A tryptophan in a loop of the target, a DinB family protein from Chloroflexota, presents a broad indole ring that can both pack and donate a hydrogen bond. Facing it is a helical minibinder of 82 residues. All structures and outcomes here come from computation, not experiment.

Target: MTIIDNQMLWRQFGVAIDMFSDALRDCPEELWEKRLWEDRPDQWVAAGFSAFWYLCYHTLFWLDLYLTGAEEGFAPPAPFDLVEMDAGEVLPRTYTREELLRYLEYCRRKCQETIGALSTEQAYRLCRFPWGELPFAELQLYNLRHVQEHAAQLRMFLGQQAGKSTG

Starting binder: SSLSPRQLEFLRRFVELARDEYRERGLEMPPVDVEDDADVAAFFRDNAEVLRGVFREALEAGEELGLSPEQVYKIISRYQPH

Predicted complex (target, then binder):
């Protein structure tokens, strides 16, 4: 008995990725660099990570990395670099919608291949991070939740911005 | 190593800010080895309420070290699941 049904998991990833993709495609150019929230130091919140494009990049980078299941040796495809993992260094340059759409399709294909071919041995493989360790299958449940979380944030922002009058 | 000396110094200062806050409450905090990822992850996991309370001071410590708020948050984010 497998720990998780591969096709059920893939269908759930597909829905979350589609929701994310729709938000990425729907974002008007004037909102591309807008921040979704303000700095709230008393609430552990920094606004610099909340630009629409950055949340898109962040979401895809971690989807990509968590599908690999390890930080050691990981590299995203060009033109993306490892700045997201580099604690305390500068933020990456603004990525374009076209660049992020290509990264999204790369991640979708990687997800389909990885989850679709998930064996029991792979599902139980321990993945280790500075914050903890967990089986690969559990990491993928976390990965799914993370994609859905940011897809929801992006969609809520677009809805809020569309509800504002231009006056 | 995974963190620069400046980033490690920031963590040391954050730990001391938390320790000072516990002392104000009449409590002691165990030592934290900032070079041990598990220790730092436990520090962030186990002290969330205190850390939120001193985060403004942590940002000021970061500024003194030449770290922007974004850079401070990225250091912290290393030790929390995304």
């Amino acid at each position: 008995m497998t720990i998780i049904d591969n096709q059920m998991l893939w269908r759930q990833f597909g829905v979350a990725i589609d929701m994310f993709s729709d938000a990425l495609r729907d974002c008007p150019e004037e909102l591309w660099e807008k921040r979704l929230w303000e700095d709230r130091p008393d609430q552990w919140v920094a606004a610099g990570f909340s630009a629409f494009w950055y949340l898109c990049y962040h979401t895809l980078f971690w989807l990509d990395l968590y599908l690999t299941g390890a930080e050691e040796g990981f590299a995203p495809p060009a033109p993306f670099d490892l700045v997201e993992m580099d604690a305390g260094e500068v933020l990456p340059r603004t990525y374009t919608r076209e660049e992020l759409l290509r990264y999204l399709e790369y991640c979708r294909r990687k997800c389909q291949e990885t989850i679709g071919a998930l064996s029991t041995e792979q599902a139980y493989r321990l993945c280790r991070f500075p914050w903890g360790e967990l089986p690969f299958a559990e990491l993928q449940l976390y990965n799914l939740r993370h994609v859905q979380e940011h897809a929801a944030q992006l969609r809520m922002f677009l809805g809020q911005q569309a509800g504002k009058s231009t006056g | 190593s995974s963190l620069s000396p400046r980033q490690l110094e920031f963590l040391r200062r954050f730990v001391e800010l938390a320790r000072d806050e516990y002392r104000e409450r009449g409590l002691e905090m165990p030592p934290v080895d900032v070079e041990d990822d598990a220790d730092v992850a436990a520090f962030f996991r186990d002290n969330a309420e205190v850390l939120r309370g001193v985060f403004r001071e942590a940002l000021e410590a970061g500024e003194e070290l030449g770290l922007s708020p974004e850079q401070v948050y990225k250091i912290i984010s290393r030790y929390q699941p995304h």

## Design 1

L59->V shortens a leucine in binder helix 2 that rests on target P41. Does it undermine predicted binding?

No, it keeps pace. Valine only grazes P41, suggesting that full contact there matters little. The starting design stays.

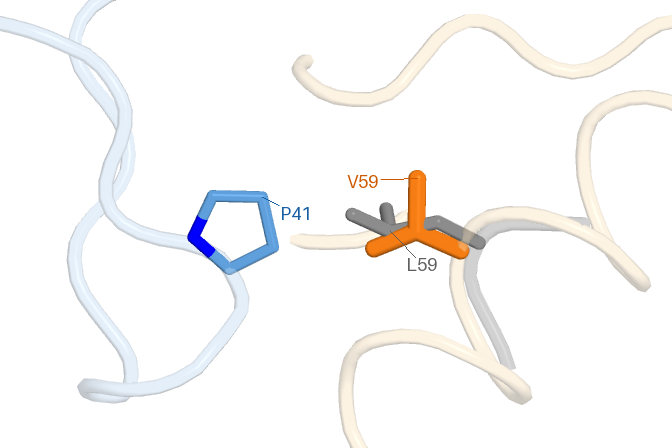
L59->V beside target P41, with the old side chain gray, the new one orange and target residues blue. Dashes in these pictures mark polar contacts in a single prediction; the discussion ignores those that don't recur across predictions.

## Design 2

Q71->M replaces a helix 3 glutamine that lies against target G88 and E89 and hydrogen-bonds to the G88 backbone. Is the binder likely to be stickier?

No, predicted binding is about unchanged. Methionine keeps only the packing on E89, so the hydrogen bond seems dispensable here. The swap is dropped.

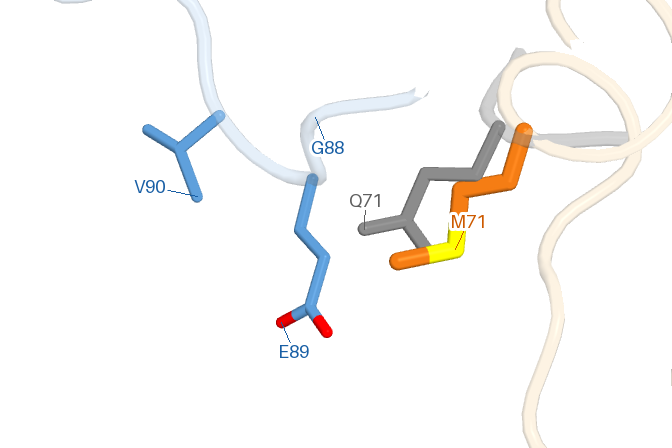
Q71->M with target G88, E89 and V90.

## Design 3

F55->M + L59->R changes two helix 2 residues that touch target P41, with F55 also against target W44. Compared with the best design so far, does predicted binding improve?

No, it declines sharply, and the model cannot place the binder reliably. Losing the ring or crowding in a long, charged arginine could be responsible. Neither swap is kept.

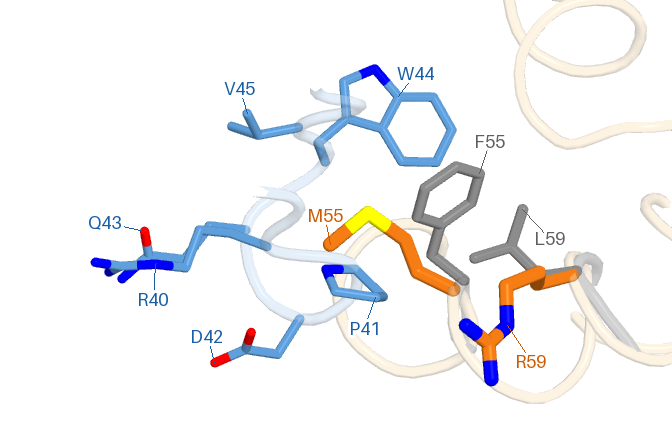
F55->M + L59->R overlaid on the starting pose, with target R40 through V45.

## Design 4

R52->N + I76->V shortens residues in helices 2 and 3, both resting on target W44. Does this undermine the modelled interface?

No, it holds about level. Valine still meets W44, while asparagine only brushes it and target D42, and binder L51 loses its packing on W44. Smaller side chains seem tolerable here, but the pair is set aside.

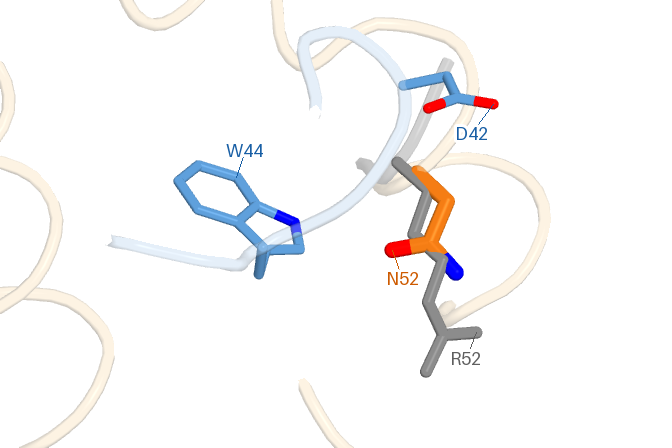
R52->N with target D42 and W44.

## Design 5

P81->M + H82->D alters the binder's tail. P81 sits against target W131 and Y142, while H82 packs on target H58, W62 and H146 and hydrogen-bonds to Y66, Y142 and H146. Is a stickier binder expected?

No, the prediction is about the same. Methionine keeps proline's packing partners, but aspartate barely reaches Y142 and H146. Histidine's network may be worth less than it appears, or methionine may compensate. Both swaps are dropped.

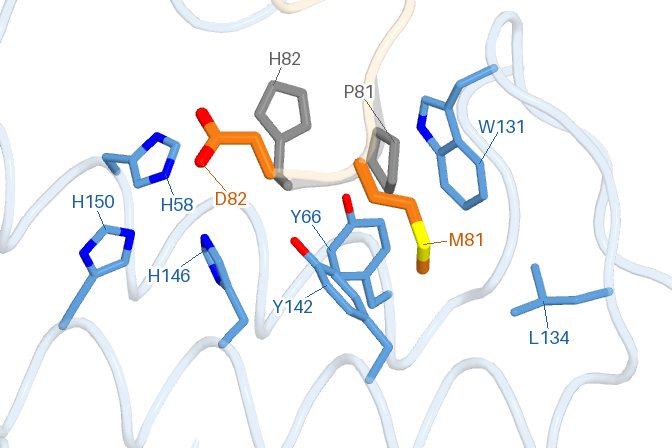
P81->M + H82->D with target H58, Y66, W131, Y142 and H146.

## Design 6

L59->R + L67->V changes the leucine on target P41 and a binder loop leucine with no lasting target contact. Is predicted binding better than in the best design so far?

No, it is far worse, with no dependable binding position, and the pair is discarded. Arginine at 59 also appears in design 3, making it the likely culprit, though it is never tried alone.

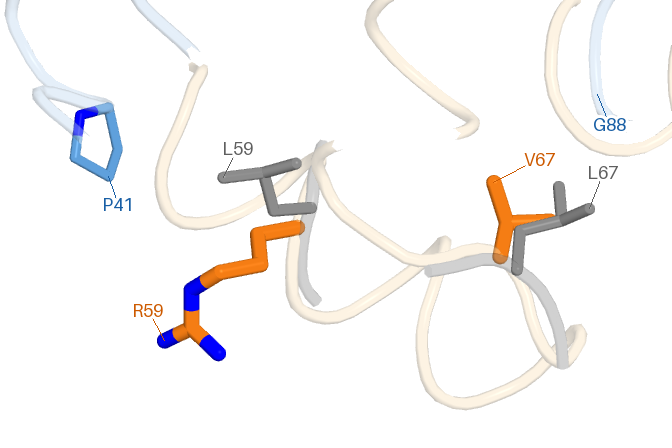
L59->R + L67->V overlaid on the starting pose, with target P41 and G88.

## Design 7

R52->Y + H82->M replaces the arginine on target W44 and the tail histidine among target H58, W62 and H146. Does it undermine what the binder is predicted to do well?

No, it keeps pace. Tyrosine packs on W44 and hydrogen-bonds to it. Methionine lies against target W62 and Y66, keeping a backbone bond to Y142. The new contacts may simply offset those lost, and the starting design remains.

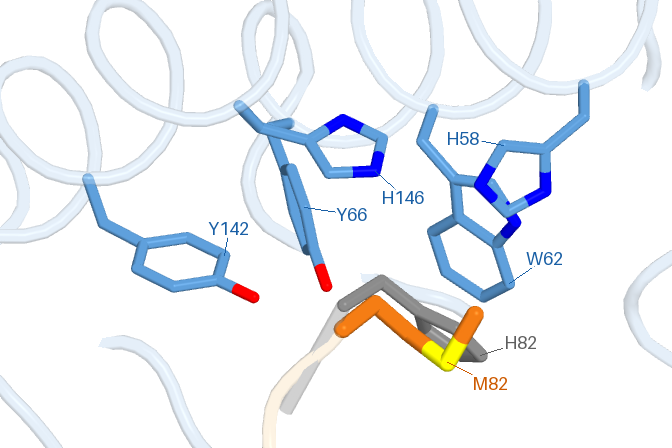
H82->M with target H58, W62, Y66, Y142 and H146.

## Design 8

R52->G + S68->T removes the side chain resting on target W44 and changes a binder loop serine with no steady target contact. Is the binder likely to be stickier?

Yes, the model expects so, and both swaps carry forward. Glycine only skims target D42 and W44, and threonine makes no steady contact. Binder F55 now reaches D42 and binder Y73 reaches W44, while some packing elsewhere is lost. The interface may settle differently, but neither swap can take the credit alone.

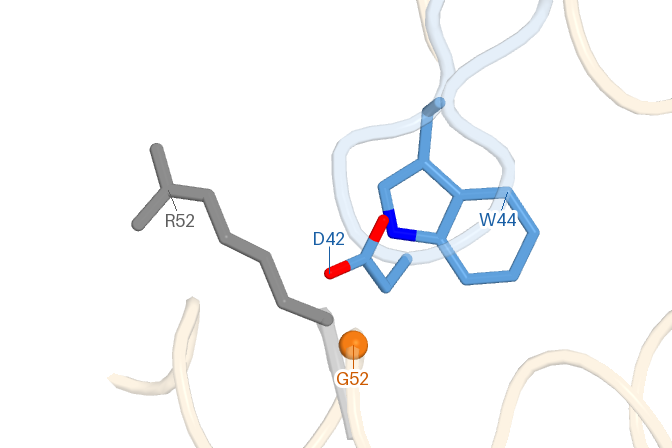
R52->G with target D42 and W44.

## Design 9

D37->Y + F55->G changes two helix 2 residues, the aspartate on target P130 and the phenylalanine on target P41, D42 and W44. Against the best design so far, does computed binding improve?

No, it falls steeply, and no reliable complex emerges. Glycine may leave a gap beside W44 and loosen the helix, or tyrosine may crowd P130. The pair is rejected.

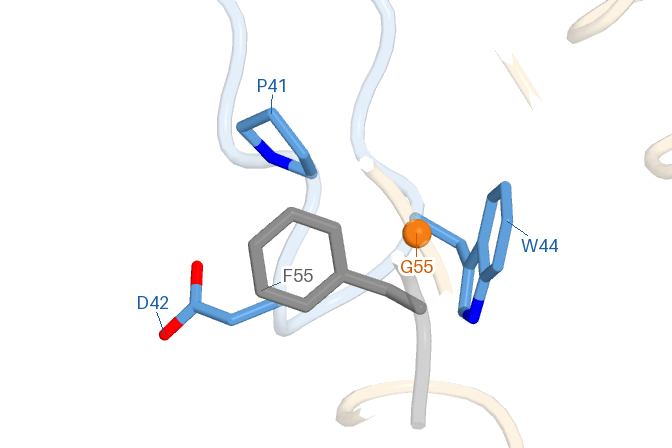
F55->G with target P41, D42 and W44.

## Design 10

H82->Q replaces the terminal histidine, which now packs on target H58 and W62 and bonds through its backbone to Y142 and H146. Does this undermine predicted binding?

No, it builds on it, and the swap is kept. Glutamine loses H58, retains the other contacts and adds a backbone hydrogen bond to target Y66. Its flexible, neutral side chain may help the chain end settle among these aromatic residues.

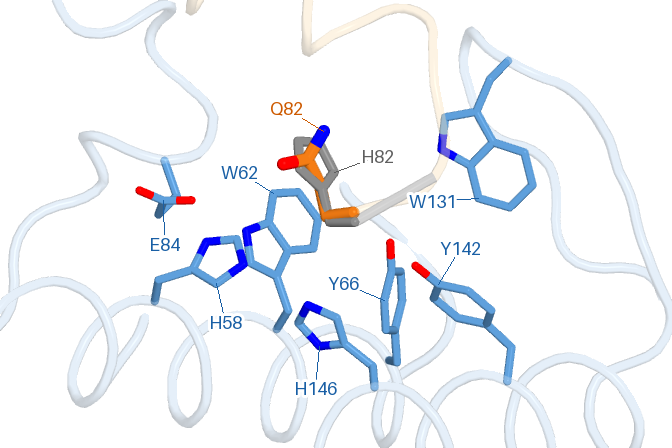
H82->Q with target H58, W62, Y66, Y142 and H146.

## Design 11

Q71->L replaces the helix 3 glutamine, which at this stage only brushes target A87 and G88. Is the binder likely to be stickier?

No, it is predicted to be less sticky, so glutamine stays. Leucine packs on target E89, binder S4 and Q7 gain hydrogen bonds nearby, and binder F55 loses target D42. Since methionine was tolerated earlier, leucine's branched shape may be the trouble more than its hydrophobicity.

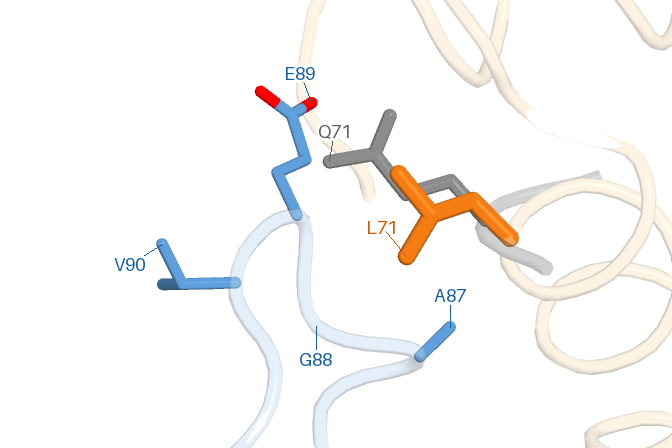
Q71->L with target A87, G88, E89 and V90.

## Design 12

F14->L replaces a helix 1 ring that leans on target W44. Does predicted binding surpass that of the best design so far?

No, it is on a par. Leucine has no steady target contact, suggesting that this ring contributes little. F14 is retained.

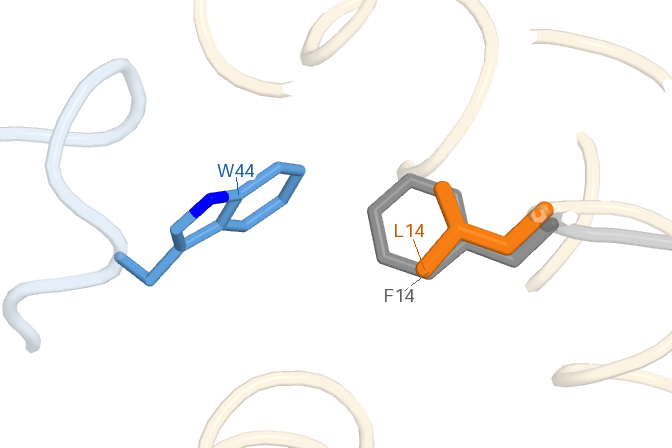
F14->L with target W44.

## Design 13

L51->I + I75->L exchanges isomers at a helix 2 position grazing target W44 and a helix 3 position grazing target A87. Does this undermine modelled binding?

Yes, it does, and both swaps are dropped. I51 packs on W44, while L75 still only grazes A87. As in design 11, binder S4 and Q7 gain bonds to target E89 and A87 while binder F55 loses target D42, hinting at a similar unfavorable shift.

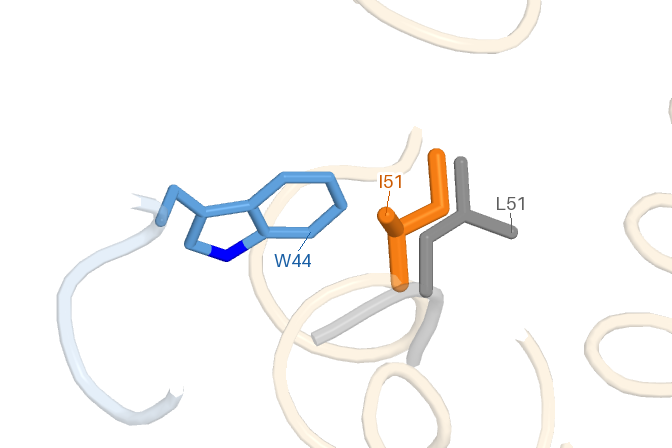
L51->I with target W44.

## Design 14

F55->K puts a positive charge in place of the helix 2 ring on target P41, D42 and W44. Is a stickier binder expected?

Yes, predicted binding strengthens, and lysine carries forward. It forms a salt bridge with target D39, hydrogen-bonds to the backbones of target R40 and Q43, and packs on Q43 and W44. Binder V72 and the L51 backbone also engage W44. Lysine probably suits this loop because its carbon chain covers the indole while its amine satisfies nearby oxygens.

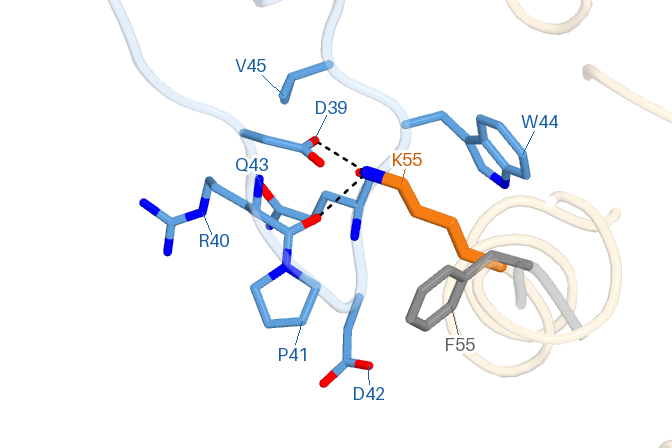
F55->K with target D39 through V45.

## Design 15

Q7->A + P69->E changes a helix 1 glutamine that skims target A87 and G88, and a helix 3 proline with no lasting target contact. Compared with the best design so far, does predicted binding improve?

Yes, it does, and both swaps are kept. Alanine has no steady contact, and glutamate sits near the like-charged target D39, so their contacts do not explain the gain. Binder Y73 gains a hydrogen bond to the backbone of target A46, which may help.

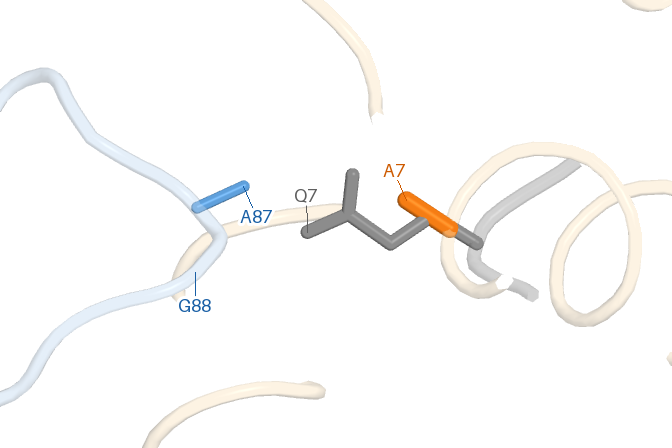
Q7->A with target A87 and G88.

## Design 16

L51->V + Y73->F changes the helix 2 leucine whose backbone bonds to target W44, and the helix 3 tyrosine that packs on target W44, A46 and F49 and hydrogen-bonds to the V45 and A46 backbones. Does this undermine predicted binding?

Yes, it weakens it, so neither swap is kept. Valine preserves the backbone bond, but phenylalanine loses tyrosine's hydrogen bonds and its contact with W44. The missing hydroxyl is the likelier cause, though it is not tested separately.

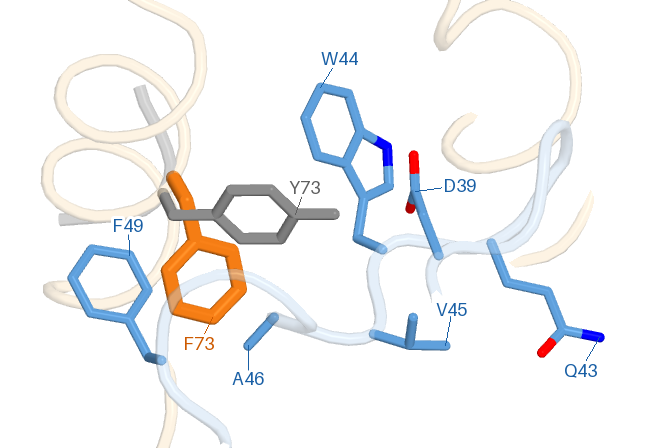
Y73->F with target W44, V45, A46 and F49.

## What the target wants

The best overall is design 15, carrying Q7->A + R52->G + F55->K + S68->T + P69->E + H82->Q. It is predicted to bind far better than the start, with a confidently modelled interface.

Final binder: SSLSPRALEFLRRFVELARDEYRERGLEMPPVDVEDDADVAAFFRDNAEVLGGVKREALEAGEELGLTEEQVYKIISRYQPQ

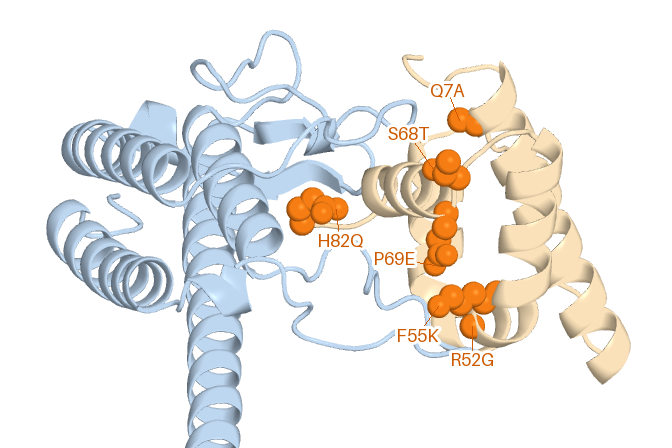
The final complex, with the target pale blue, the binder pale orange and side chains that differ from the start as orange spheres.

The predictions favor surrounding target W44 with nonpolar surface, supplied by binder positions including 59, 72 and 76, while satisfying the polar groups of its loop. Lysine at 55 does both and pairs with target D39. Tyrosine at 73 appears to do likewise, bonding to the loop backbone while resting on target F49. Binder 52 needs no large side chain.

At the tail, the predictions favor neutral, polar glutamine at 82, against target H58 and W62, beside a nonpolar residue at 81 on target W131 and Y142. Binder K74 pairs with target E84, and binder R78 and Y79 cover target P130, though no swap tests these.

The model disfavors leucine at 71 and, on the evidence of paired swaps only, arginine at 59, glycine at 55 with tyrosine at 37, isoleucine at 51 with leucine at 75, and valine at 51 with phenylalanine at 73.